An arginine on a strand of the X-Tfes XVIPCD domain-containing protein marks the site explored here, with a histidine, a phenylalanine and a proline-containing loop nearby. The binder is a 92-residue helical miniprotein. Every structure and binding outcome below is computed, not measured.

Target sequence: MNDPRQTSHPDHPMYQQIECGVHAIDAAHGRAPDQNSARLIAALLPLAKESGLSRVDHVLMSEANKTGVHGGENVFVVQGDPTNPAHLRAHMKTEQALATPEEQSFARAQQSAAPGEVMQQPERTQTPQLGQ

Starting binder: NNLSEADIARLERLADRATRDNAAEVGERAFAVATRMLARTRRGTPGYRVLRLIAKLAEGLMEGGLSPERFEALKRYLRRAVRRLRRIRRAQ

Predicted structure:
């Protein structure tokens, strides 16, 4: 099985960066990593690759309701300094990430180009590869 | 190919109405408009590049919990980007 958690996997460096960011969020909330953390890490990998990131410098959650039963509504991956206009980012709904099995996310990541290869999203939009 | 005047006007209204209280909603709506426009815009054009910037600024607004300083910067940049988009349309 294609598993970005393995050191030899080409996506492993990006997986580790995402893992570091998600674990930092967990730690900031006083919780140990769990299955939700694992699903989130896995889901952010194809998001980052499909959006053209070559690395993930930050993982952020929206501030929608921090006391909450729900946590942040959106989760973001960021390459570069978020205050720099040249930074890259992408987001997805946190609930969607948590509802997606890890194996499904890894399969989706495998369909994407290697990290750093620009997928040129308008080309994919012109030829809708996933919405046929 | 053509940047729609209706879509640009919608982006202008969203940017102008943005406040710290509604920033996440404005960001979500602006992102949706910008991504719809991107689907109809050829890559490699100035319009495409400015739309990508607009979408990124909209994502920043979607973070919520923005400091006054960061909110004002995002709003300012978004308004500038929309004005540039309008200038690009006029030059067609």

The starting binder lays its third helix against the target's Phe76, Arg89 and His91. It serves as the first reference: each mutant is built on the current reference and replaces it only by doing better.

## Positions 55 and 56

Q: What happens when the binder's third helix takes Ala55 to Arg and Lys56 to Asn?

A: Predicted binding is reduced. Ala55 has no steady contact, but Lys56 hydrogen-bonds to the backbone of target Pro85 and His87 and rests against His87 and Arg89. Shorter Asn may not reach that loop, though the mutant has no reliable pose to check.

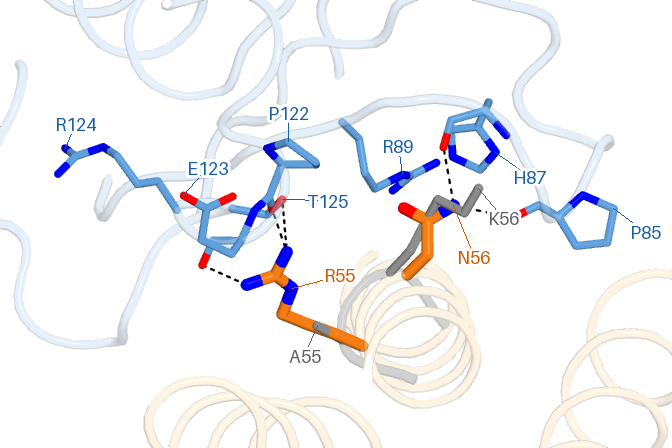
Binder Ala55 to Arg and Lys56 to Asn near target Pro85, His87 and Arg89, with old side chains gray, new ones orange and target residues blue. Here and below, any dashes link polar atoms that lie close in one sampled model; the text counts only contacts that most of the models share.

## Positions 59 and 62

Q: How do Glu59 to Gln and Met62 to Leu fare on the same helix?

A: They are expected to hurt badly, leaving no dependable pose. Binder Glu59 hydrogen-bonds to target His91 and touches Arg89, while Met62 lies against Phe76 and His91. Losing a charge or branching a flexible side chain could each disturb this fit.

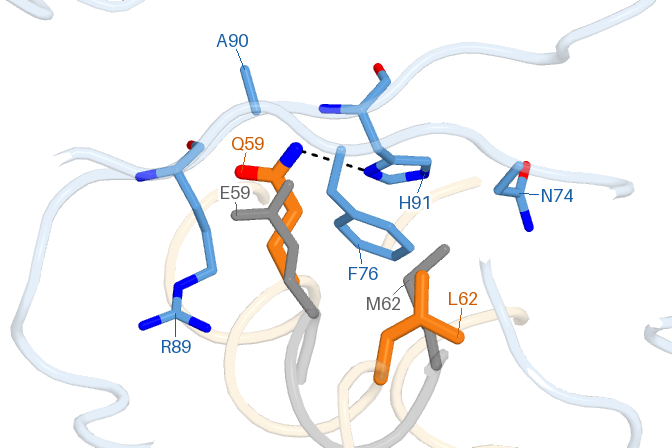
Binder Glu59 to Gln and Met62 to Leu near target Phe76, Arg89 and His91.

## Positions 31 and 56

Q: What about the binder's Phe31 to Leu, in the second helix, with Lys56 to Pro?

A: The mutant is predicted to bind far more weakly, and its placement is uncertain. Leu removes the ring that meets target His91. Pro cannot make lysine's hydrogen bonds and probably strains the helix.

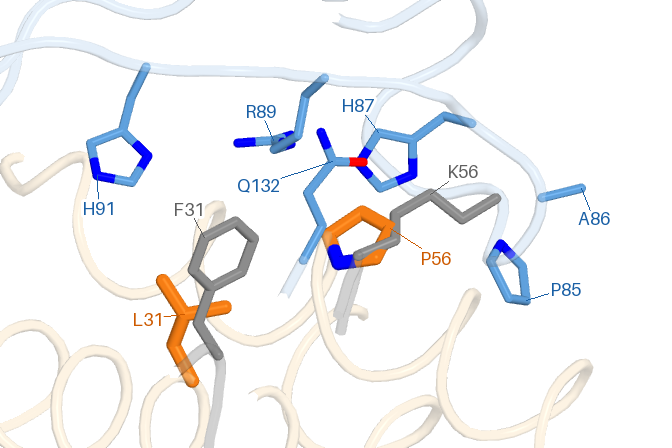
Binder Phe31 to Leu and Lys56 to Pro near target Pro85, His87 and His91.

## Positions 39 and 63

Q: Suppose the binder takes Ala39 to Gln, in the second helix, and Glu63 to Gly, in the third?

A: Predicted binding falls sharply, with no convincing pose. Ala39 has no lasting contact. Binder Glu63, however, forms a salt bridge with target Arg89, touches Phe76 and shares a backbone hydrogen bond with the target's own Glu63. Gly gives up the side-chain contacts and may loosen the helix.

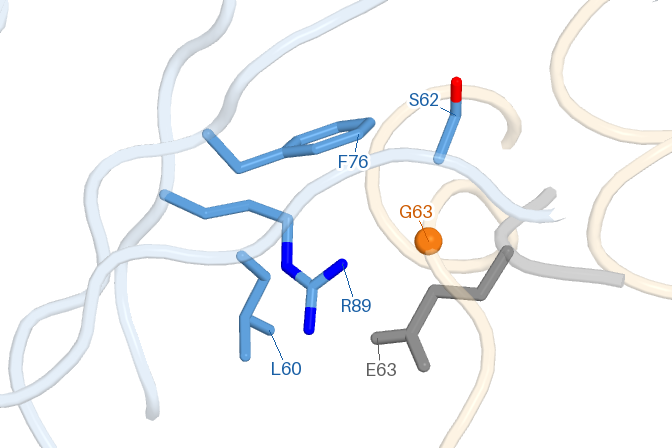
Binder Glu63 to Gly near target Phe76 and Arg89.

## Positions 43 and 56

Q: What follows from the binder's Arg43 to Thr, in a loop, with Lys56 to Tyr?

A: The pair is predicted to diminish binding greatly, and no trustworthy pose emerges. Thr may be too short to replace Arg43 against target Glu123, and Tyr too bulky beside His87 and Arg89. The starting design remains the reference.

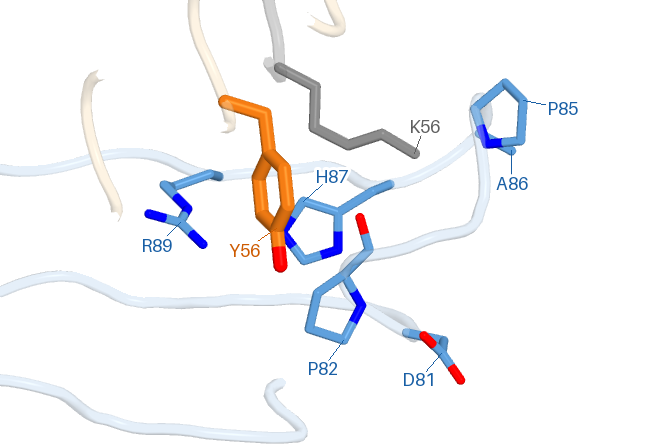
Binder Lys56 to Tyr near target Pro85, His87 and Arg89.

## Positions 56 and 59

Q: How does the binder respond to Lys56 to Asn with Glu59 to Ser?

A: Predicted binding is much improved, and this mutant becomes the reference. Asn56 gives up lysine's bonds to the target loop but still touches Arg89. Ser59 keeps a hydrogen bond to His91 and contact with Arg89. The binder shifts, bringing its Tyr77 onto target Pro85. Shorter side chains may let the helix settle better. Since Asn56 also appears in an earlier, losing mutant, it is no guarantee by itself.

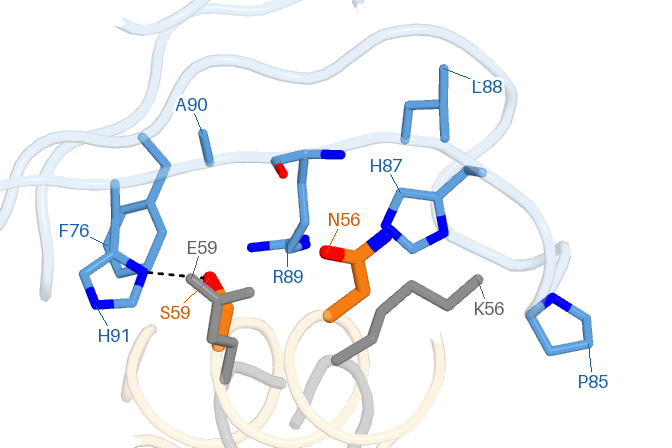
Binder Lys56 to Asn and Glu59 to Ser near target His87, Arg89 and His91.

## Positions 28 and 59

Q: What if the binder takes Glu28 to Tyr, in the second helix, and Ser59 to Glu?

A: This is expected to hurt severely. Tyr cannot keep Glu28's salt bridge with target Lys93, and the longer Glu59 may crowd Arg89 and His91 in the shifted arrangement. No firm pose confirms either idea.

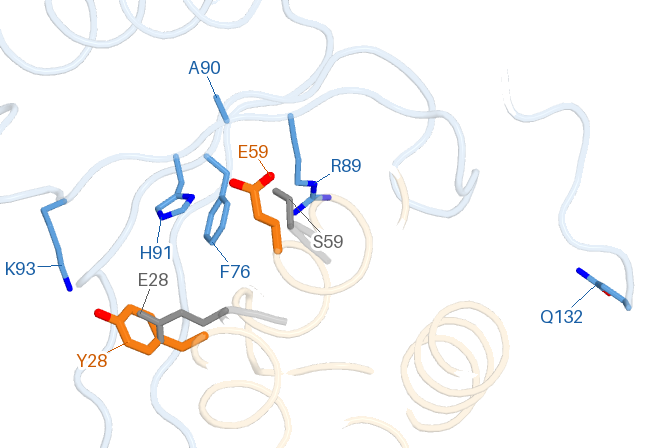
Binder Glu28 to Tyr and Ser59 to Glu near target Arg89, His91 and Lys93.

## Positions 63 and 77

Q: Consider the binder's Glu63 to Ile with Tyr77 to Phe, in the fourth helix. What results?

A: Much weaker binding is predicted. Ile63 keeps the backbone bond and touches target Leu60 and Phe76, but loses the Arg89 salt bridge. Phe77 still meets Pro85. The pose moves, and binder Arg70 loses its bond to the Pro82 backbone. Added nonpolar contact apparently does not cover these losses.

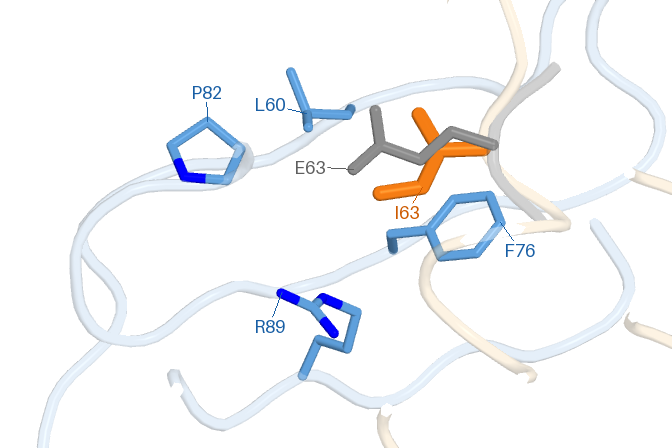
Binder Glu63 to Ile near target Leu60, Phe76 and Arg89.

## Positions 63 and 77, another pairing

Q: And Glu63 to Gln with Tyr77 to Arg?

A: Predicted binding is greatly reduced. Binder Gln63 offers target Arg89 a neutral hydrogen bond in place of the salt bridge, while Arg77 still touches Pro85. Binder Glu28 also loses its pairing with Lys93. Charge at 63 seems to matter, though position 77 could share the blame.

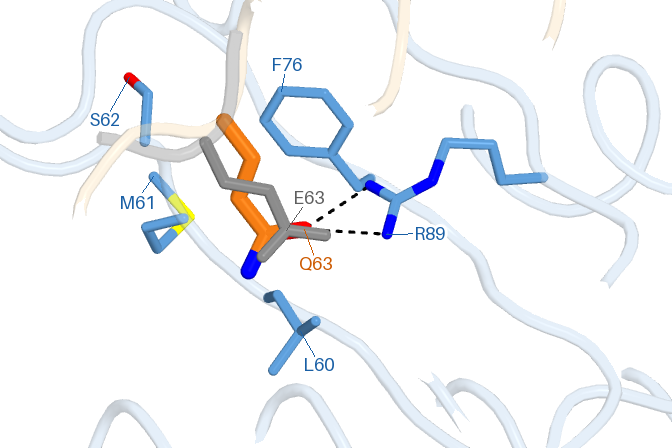
Binder Glu63 to Gln near target Leu60, Phe76 and Arg89.

## Positions 53 and 56

Q: What do Leu53 to Ile and Asn56 to Ser do in the binder's third helix?

A: They are predicted to diminish binding substantially. Ile53 loses a faint touch on target Pro85. Ser56 trades packing against Arg89 for hydrogen bonds to the His87 and Arg89 backbone. The binder moves, breaking its Glu28 salt bridge and the contact of Met62 with target Phe76. New hydrogen bonds need not mean a better fit.

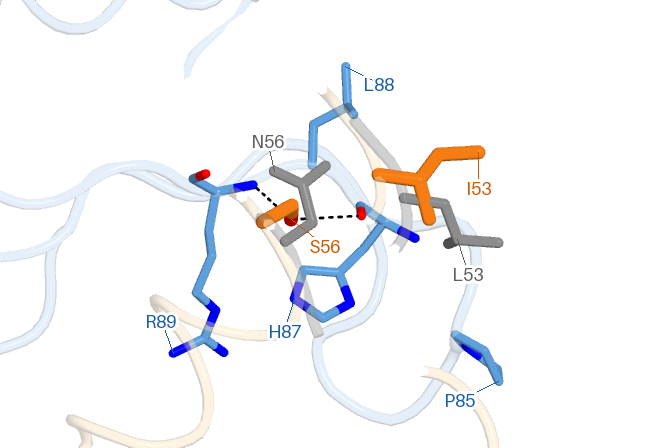
Binder Leu53 to Ile and Asn56 to Ser near target Pro85, His87 and Arg89.

## Positions 59 and 77

Q: Where do the binder's Ser59 to Tyr and Tyr77 to Ser lead?

A: To far weaker predicted binding, without a credible pose. Tyr59 probably overfills the space by target Arg89 and His91, while Ser77 offers little surface to Pro85.

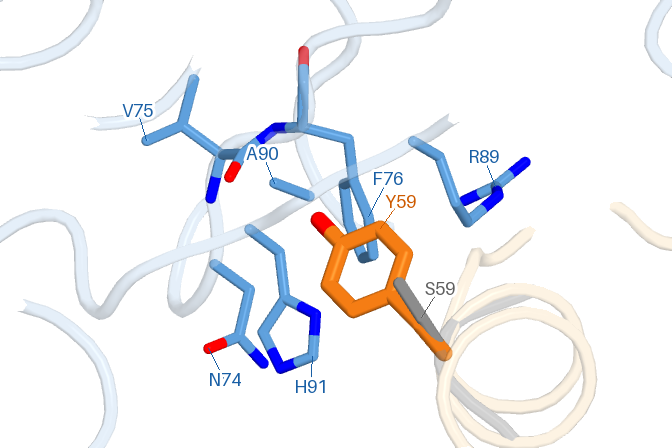
Binder Ser59 to Tyr, overlaid on the reference pose, near target Phe76, Arg89 and His91.

## Positions 60 and 70

Q: How about the binder's Gly60 to Ile, in the third helix, and Arg70 to Trp, in the fourth?

A: The combination is expected to hurt considerably, and the pose is unresolved. Gly60 just grazes target Arg89, so Ile may lack room. Trp is unlikely to reproduce Arg70's hydrogen bond to the Pro82 backbone.

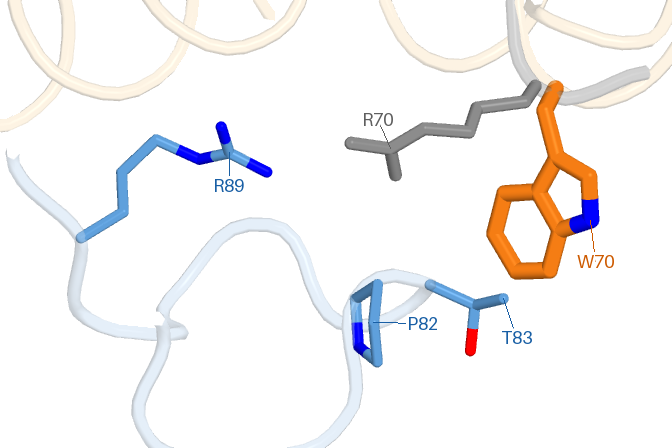
Binder Arg70 to Trp, overlaid on the reference pose, near target Pro82, Thr83 and Arg89.

## Positions 29 and 55

Q: What comes of the binder's Arg29 to Gln, in the second helix, with Ala55 to Arg?

A: The mutant is predicted to bind much more tightly and becomes the reference. Neither position steadily touches the target, before or after, so direct contacts do not explain this. The pose shifts: binder Leu53, Glu63 and Leu74 gain packing against target Ala86, Arg89 and Pro85 respectively, while Glu28 leaves Lys93 and Met62 leaves Phe76. Arg55 with Asn56 fares poorly in the starting design, so context seems important.

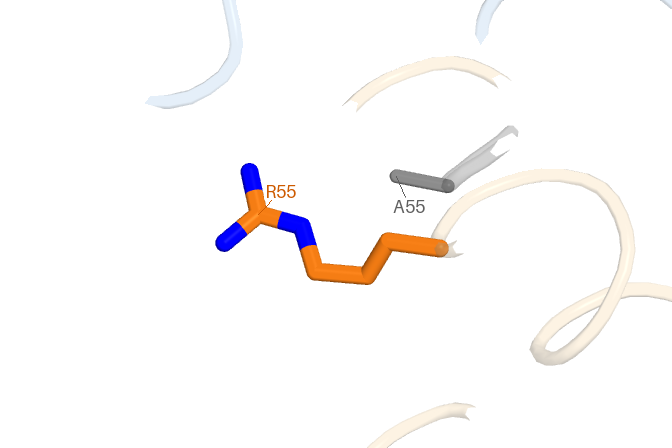
Binder Ala55 to Arg, with no target residue close enough to draw.

## Positions 63 and 70

Q: What is the effect of the binder's Glu63 to Arg with Arg70 to Asn?

A: Predicted binding drops steeply, and no clear pose remains. Arg63 would face target Arg89 with a like charge, presumably turning attraction into repulsion. Asn70 may be too short to reach the Pro82 backbone.

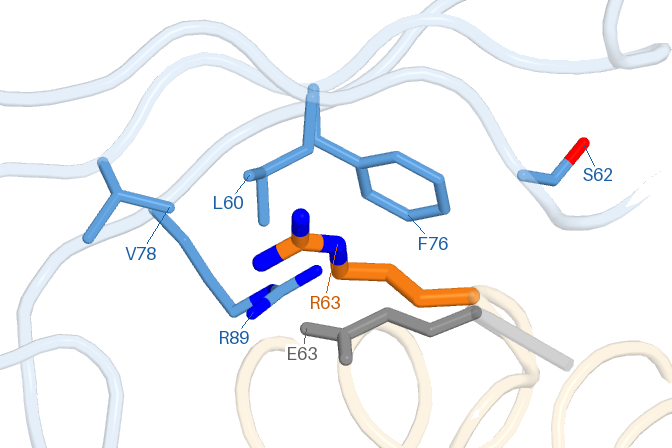
Binder Glu63 to Arg, overlaid on the reference pose, near target Phe76 and Arg89.

## Positions 49 and 59

Q: How do Arg49 to Glu and Ser59 to Thr fare in the binder's third helix?

A: They are expected to hurt greatly, leaving the placement in doubt. Arg49 rests on target Thr127, and Ser59 now hydrogen-bonds to both Arg89 and His91. Either the charge reversal or threonine's extra methyl group could be responsible.

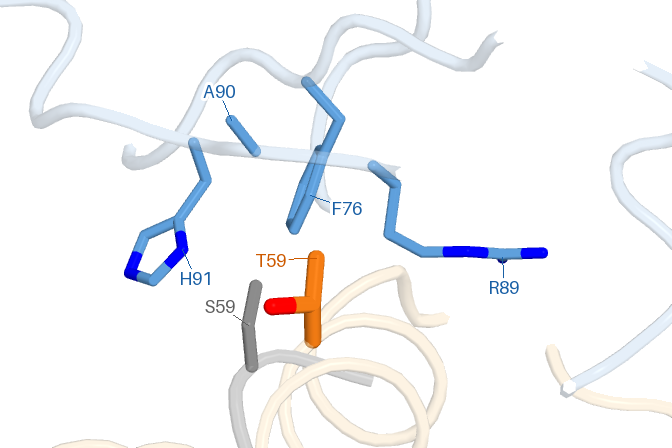
Binder Ser59 to Thr near target Arg89 and His91.

## Positions 31 and 56, another pairing

Q: What does the binder make of Phe31 to Trp with Asn56 to Ser?

A: It is predicted to bind far more weakly. Trp31 adds target Ala90 to its His91 contact, and Ser56 touches Leu88 and bonds to the Arg89 backbone. But the binder shifts: Ser59 loses its bond to Arg89, and Glu63 no longer packs against Phe76 or Arg89. Both Ser56 mutants move and lose, suggesting that Ser pulls the helix out of position.

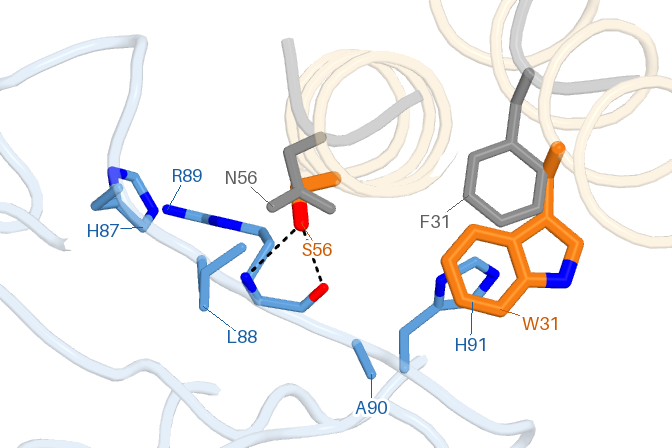
Binder Phe31 to Trp and Asn56 to Ser near target Leu88, Arg89 and His91.

## What this target wants

The best design carries Arg29 to Gln, Ala55 to Arg, Lys56 to Asn and Glu59 to Ser. It is predicted to bind far more tightly than the start, with a confidently modelled interface.

Final binder: NNLSEADIARLERLADRATRDNAAEVGEQAFAVATRMLARTRRGTPGYRVLRLIRNLASGLMEGGLSPERFEALKRYLRRAVRRLRRIRRAQ

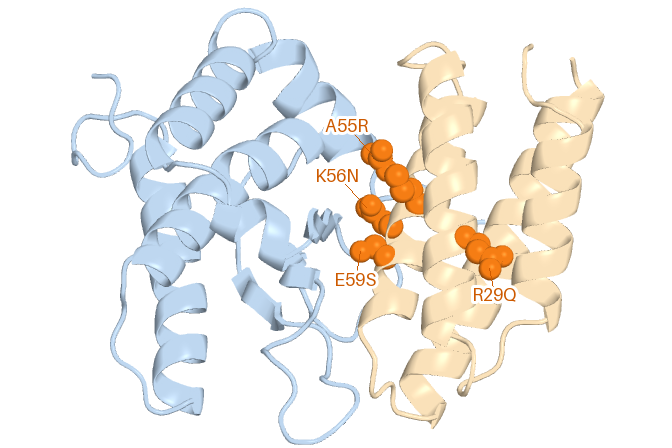
The final complex, with target pale blue, binder pale orange and side chains that differ from the start as orange spheres.

The predictions favor a helix fitted around target Arg89: Asn56 against it, a small Ser59 bonding to it and His91, and an acidic Glu63 pairing with it while touching Phe76. Binder Phe31 and Met62 cover His91. Along the target loop, binder Leu53, Leu57, Leu74 and Tyr77 supply nonpolar surface for Pro85 and Ala86, and Arg70 reaches the Pro82 backbone. Gln29 and Arg55 are favored together, apparently indirectly.

The predictions disfavor losing the negative charge at binder position 63, enlarging Ser59 or Gly60, and placing Ser, Pro or Tyr at 56. Because every mutant pairs two substitutions, these preferences for single positions remain inferences.